# A helical minibinder against the GTPase MeaB

The binder covered a mixed surface on MeaB, the methylmalonyl Co-A mutase-associated GTPase of a Betaproteobacteria bacterium: an arginine-rich helix, a neighbouring strand, and loops exposing proline and leucine. The 77-residue binder lay across it mainly through its second helix.

Target sequence: MLARERRAIARAISEIENGSAEGEALSRQLARQCGRARVVGVTGPPGAGKSTLVAALAKALVAQGRSVAVVAVDPSSPLTGGALLGDRIRMSDVQGHDGVYIRSLASRGHPGGVSRATGRVAALLDAAGFDVVLIETVGAGQSEVDIAKIAPTRLVVCPPGLGDDVQALKAGILEIADAFVVNKADLEGAERTAQELIATLALQMGAKRPVFSTVATSGRGVDALAGWLLEREAALAA

Starting binder: SVREELQKFLDEFIEAAKKSKNLQQLDSAFLDFQDDLQYIMVKNPDYEAIKADLEEFLSKAQEAYLFFEAYLKRLAQ

Backbone model:
Amino acid sequence: MLARERRAIARAISEIENGSAEGEALSRQLARQCGRARVVGVTGPPGAGKSTLVAALAKALVAQGRSVAVVAVDPSSPLTGGALLGDRIRMSDVQGHDGVYIRSLASRGHPGGVSRATGRVAALLDAAGFDVVLIETVGAGQSEVDIAKIAPTRLVVCPPGLGDDVQALKAGILEIADAFVVNKADLEGAERTAQELIATLALQMGAKRPVFSTVATSGRGVDALAGWLLEREAALAA
Amino acid sequence: SVREELQKFLDEFIEAAKKSKNLQQLDSAFLDFQDDLQYIMVKNPDYEAIKADLEEFLSKAQEAYLFFEAYLKRLAQ
């Protein structure tokens, strides 16, 4: 990506976030130009390792020749909260890669997680030519419902500690997920959590929804998840 | 050079921070600076060669951010 393009994208995101007249006009123009990117929402309870998984997934997708934009939605201060999500990703192998763009949204004062600008930013990144837009949310609950309105593909990331009780995912989470990811799969309880999810999903009517097991820090299982996303992309394009 | 580009981006951040009227605008300006750091990393794939400069200028930007954050919070009172 050209240096001018990255800076122009960053400034356009800021205009959209700040609600300027320029940002509103740009958002309307870009809505007519998007629809090519795979927009993927990544949500789940605290402690699941969502940001580490997003970084590992971006790395796997780039290794397969895809350009990836990561949008981290965090209402905190850039210095003390989820704006430092970009700092974790910046220290990873993917931060310096030309095929990866990472941006946190400044949504201070919006306590529900997903900022009002997130859909417009995703459309901007789609129009900019990214193959995949990964949207990571900070929390569960209300943020999960909001991400369903923006991201056609939704991943729900589960920690190993849910093992015996999938009920912690009840608040509409089972309904919105296209796939589940049991992360930290090397920890005790992860296999049981995966089996409980599989059993619960087997009782449901409709399309089968996969359960992936990952160790995001090592990358174990992440290639299978990336492959599923790309196969789903090909099916949707047909 | 990398340091010249970093100084340019820091100056741009400070100028934007001075113009910020609320915390949302200040946060956006700081995030734009972080994006400029990402651009420098892409241009300079030998991260170890630029790491100290990146950390120095990020620290300078963080100090400036804290100053303008405190200022804007005082004005909101």

All structures and binding outcomes here came from computation, and none was measured. Each candidate was built on the baseline, the best design up to that point, and compared with it.

## Along the target's strand and helix

The first candidate, L31N+V42A+I50V, left computed binding about level, so the baseline stayed. Binder L31 had rested on target P78, S104 and A106, whereas asparagine lay against R103. Binder residue 42 moved from target G96 and D98 to A3, and residue 50 had no steady contact either way. The pose shifted, and gains near target L85 may have offset losses at R7 and N18.

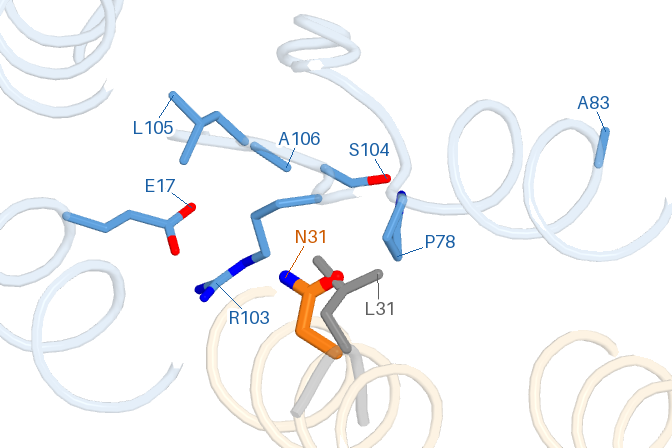
L31N near target P78, R103, S104 and A106, with the old side chain gray, the new one orange and target residues blue. Dashes in these pictures mark polar contacts in a single prediction; the text follows the consensus of the predictions, so the two can differ.

D35S was predicted to improve binding and was carried forward. The aspartate, in the middle of helix 2, had pressed against target A10 and Y101 and hydrogen-bonded to the latter. Serine only grazed them, but binder L31 gained contact with target R103 and L105. Removing a charge from a partly enclosed site may have let the helix settle better.

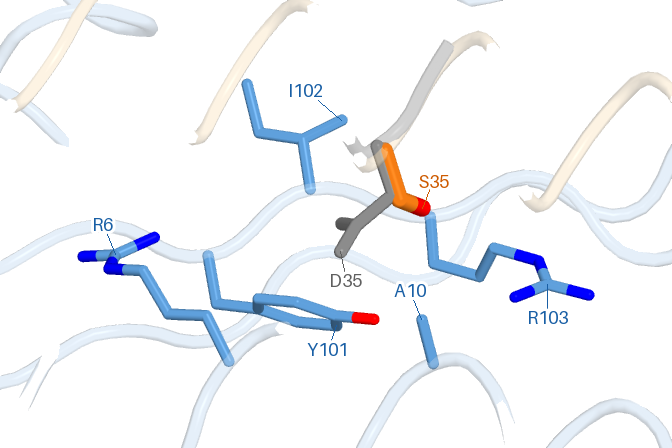
D35S beside target A10, Y101, I102 and R103.

With D32E, the modelled interaction hardly changed, and the baseline stood. Binder D32 had formed salt bridges with target R11 and R103. The longer glutamate lost these, touched A10 and kept the hydrogen bond to S14. The contacts did not explain why this cost so little.

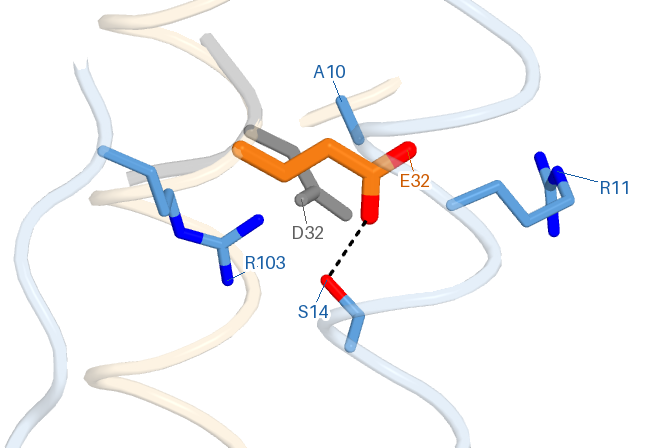
D32E among target A10, R11, S14 and R103.

L31A was predicted to be harmless but no help, and was not kept. Leucine had spanned target P78 and R103 through A106, while alanine reached only R103. A large hydrophobic side chain therefore seemed dispensable here.

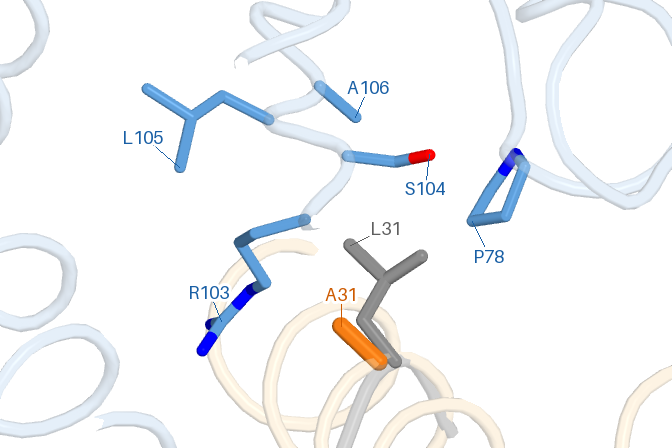
L31A facing target P78 and the strand from R103 to A106.

## Around the target's G96 loop and arginines

V42L+K73P sent computed binding sharply down and was discarded. Binder V42 had sat against target G96 and D98, and K73, in helix 3, near the like-charged target R108. No reliable pose emerged. Leucine may have crowded the loop, or proline may have broken the helix.

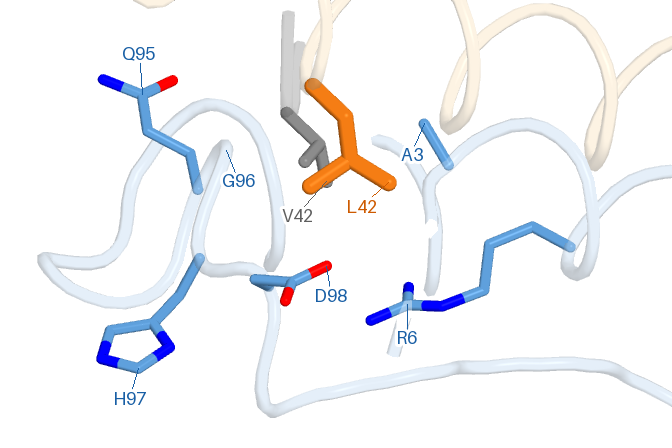
V42L near target Q95, G96, H97 and D98.

D32I+D36Y+V42Y was expected to hurt badly and was also dropped. The binder's aspartates had paired with target R7, R11 and R103, which neither replacement could do, and tyrosine added bulk beside target G96. Without a dependable pose, lost charge and crowding could not be told apart.

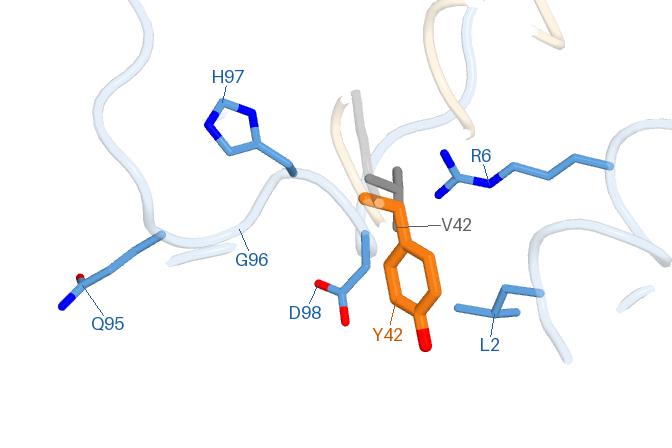
V42Y near target R6, G96 and D98.

## From the target's loops to its helix

The modelled interaction got stronger with L23Y+L31N+Q62K, which became the baseline. Binder L23 had only brushed target R108, but tyrosine lay against it, as aromatic rings often do with arginine. Binder N31 hydrogen-bonded to the backbone of target S104, and K62 kept glutamine's contact with target L79. No change could be credited alone, and N31 had lacked that bond in the first candidate.

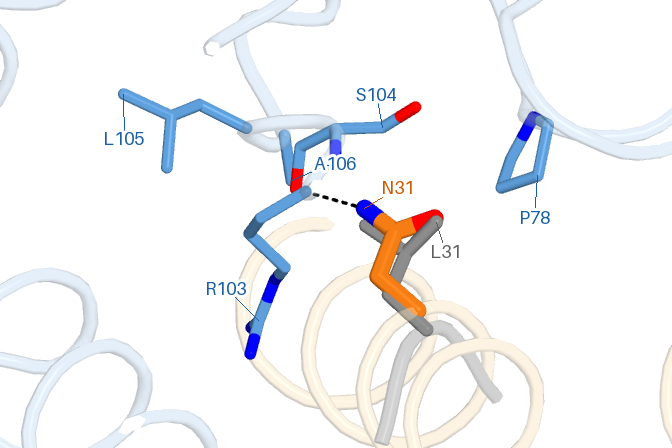
L31N beside target R103, S104 and A106.

S28D was predicted to impair binding severely and was rejected. The binder's serine had hydrogen-bonded to target S14 and E17. Aspartate bonded to S14 and N18 but placed its negative charge near E17. That repulsion probably drove the accompanying shift in pose, in which binder N31 lost its bond to the strand.

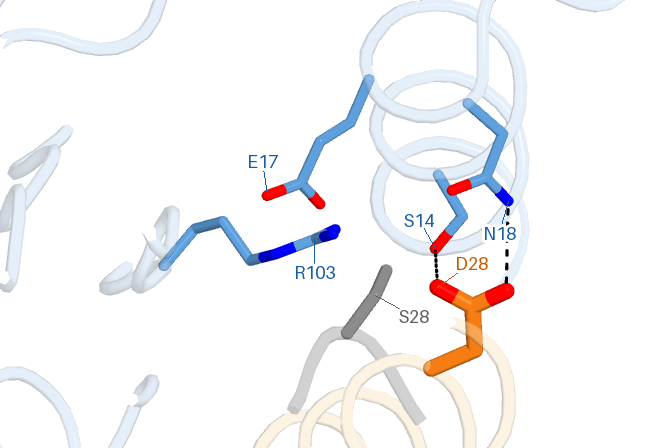
S28D facing target S14, E17 and N18.

For E12L+Q34N+D36P, computed binding fell steeply, leaving the baseline in place. Binder E12, in helix 1, and D36 had both formed salt bridges with target R7 and R11, while Q34 had skimmed target L85 and G86. No trustworthy pose was found. Removing these acids and putting proline inside helix 2 were both plausible causes.

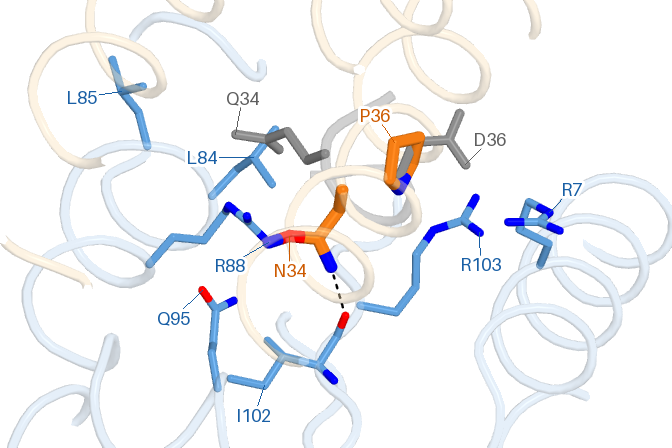
Q34N and D36P with target R7, L84, L85 and R103.

## The target's exposed backbone and nonpolar patches

Q38M was predicted to be very harmful and was set aside. The binder's glutamine had hydrogen-bonded to the backbone of target Q95, V100 and I102, whereas methionine merely rested on I102. Though similar in length, it lacked the amide, so the loss probably reflected backbone groups left without a partner.

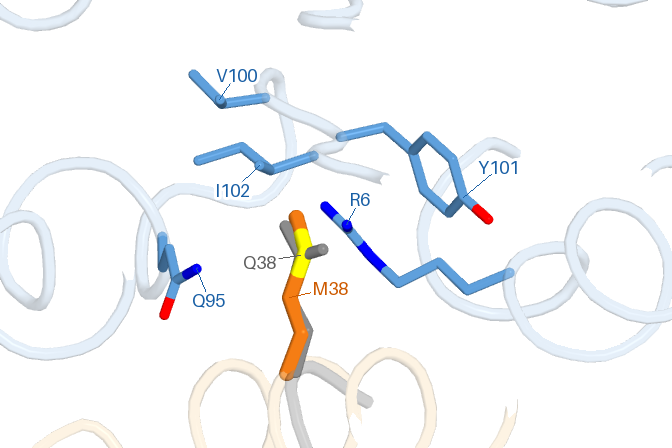
Q38M near target Q95, V100 and I102.

M41W made little difference to computed binding and was not adopted. Binder M41 had touched target S92 and Q95, and tryptophan spread over I89, Q95 and G96. The site apparently had room for bulk without rewarding it.

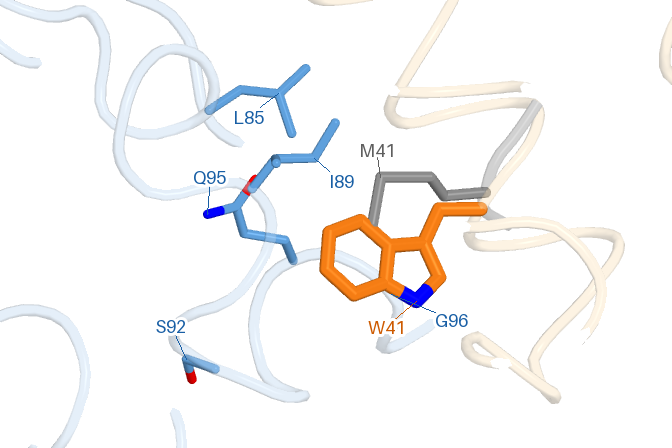
M41W near target I89, S92, Q95 and G96.

F30Y was expected neither to help nor to hurt, so phenylalanine stayed. Both rings lay on target P78 and L79, suggesting that this nonpolar patch had little use for the added hydroxyl.

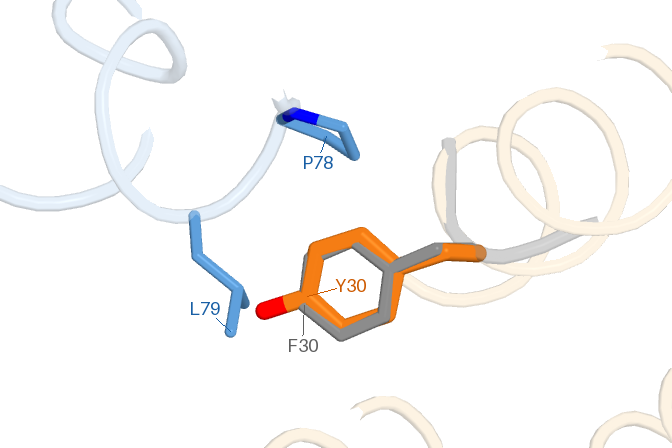
F30Y against target P78 and L79.

Q24F+Q34F made the modelled interaction much weaker and was not kept. Binder Q24 had hydrogen-bonded to the backbone of target A106; phenylalanine could not, and instead touched E17, A106 and H110. Binder F34 settled on target L85, but binder D32 lost its salt bridge to target R11. The new packing seemed a poor trade for polar contacts, though neither change was tested alone.

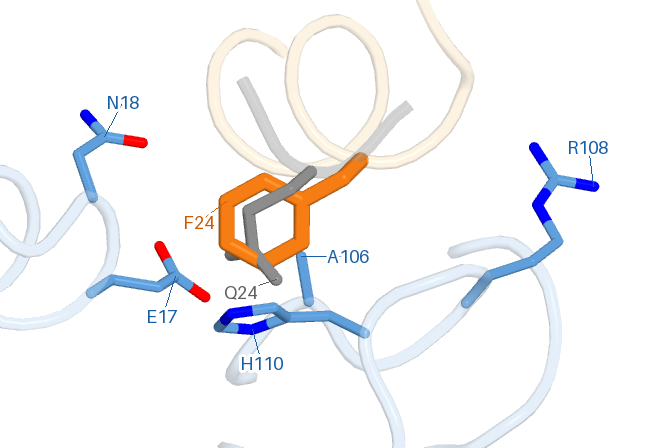
Q24F near target E17, A106 and H110.

## The face of the target's helix

D32E, tried on the newer baseline, was predicted to be helpful and was carried forward. Glutamate again gave up target R103, touched A10 and bonded to S14, but this time it kept the salt bridge with R11. Binder S35 also gained a hydrogen bond to the backbone of target I102. The value of the extra length evidently depended on the surrounding residues.

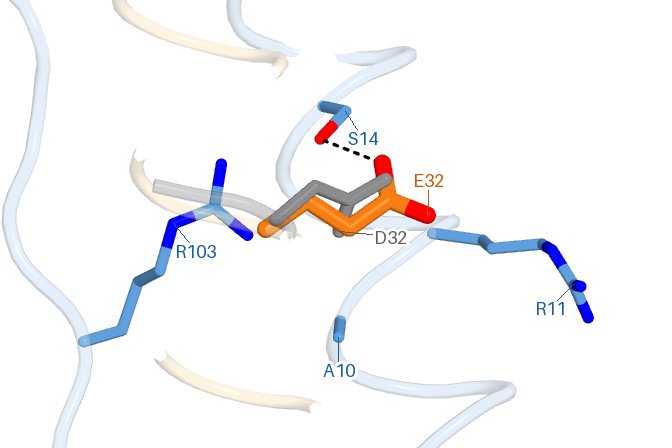
D32E among target A10, R11, S14 and R103.

Computed binding went up with S28V+Y47H, and both changes were kept. Binder S28 had by then been hydrogen-bonding to target E17 and R103. Valine instead nestled against S14, E17 and N18, without the charge that aspartate had brought. In helix 3, binder residue 47 moved from target S92 to G96. Either change could have supplied the gain.

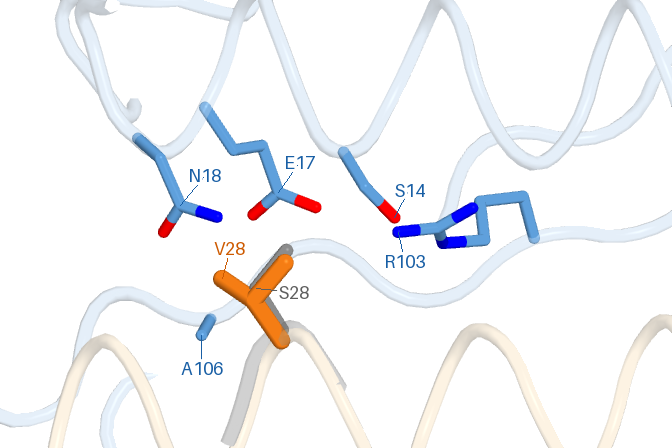
S28V near target S14, E17, N18 and R103.

## What this surface wants from a binder

The best design overall carried L23Y+S28V+L31N+D32E+D35S+Y47H+Q62K. It was predicted to bind far better than the starting design, with a confidently modelled interface.

Final binder: SVREELQKFLDEFIEAAKKSKNYQQLDVAFNEFQSDLQYIMVKNPDHEAIKADLEEFLSKAKEAYLFFEAYLKRLAQ

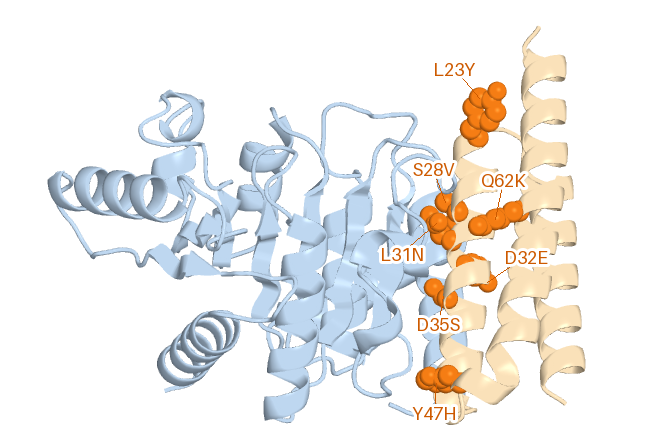
The final complex, with the target pale blue, the binder pale orange and side chains that differ from the start as orange spheres.

The predictions favored an amide at binder position 38 to meet the target's backbone, a small neutral residue at 35, and an uncharged one at 28, beside target E17. The best design also used binder Q24 and N31 for backbone hydrogen bonds, although 31 tolerated alanine.

Acids at binder positions 12, 32 and 36 suited the target's R7 and R11 face, while binder D27 and E69 paired with target R108, flanked by binder Y23. Binder F30, Y65 and L66 covered target P78 and L79, with either ring tested acceptable at 30.

The predictions argued most clearly against a negative charge at 28 and a nonpolar replacement at 38. Helix prolines, larger residues at 42, phenylalanines at 24 and 34, and removal of the acids facing R7 and R11 also looked best avoided, though each was tested only in combination.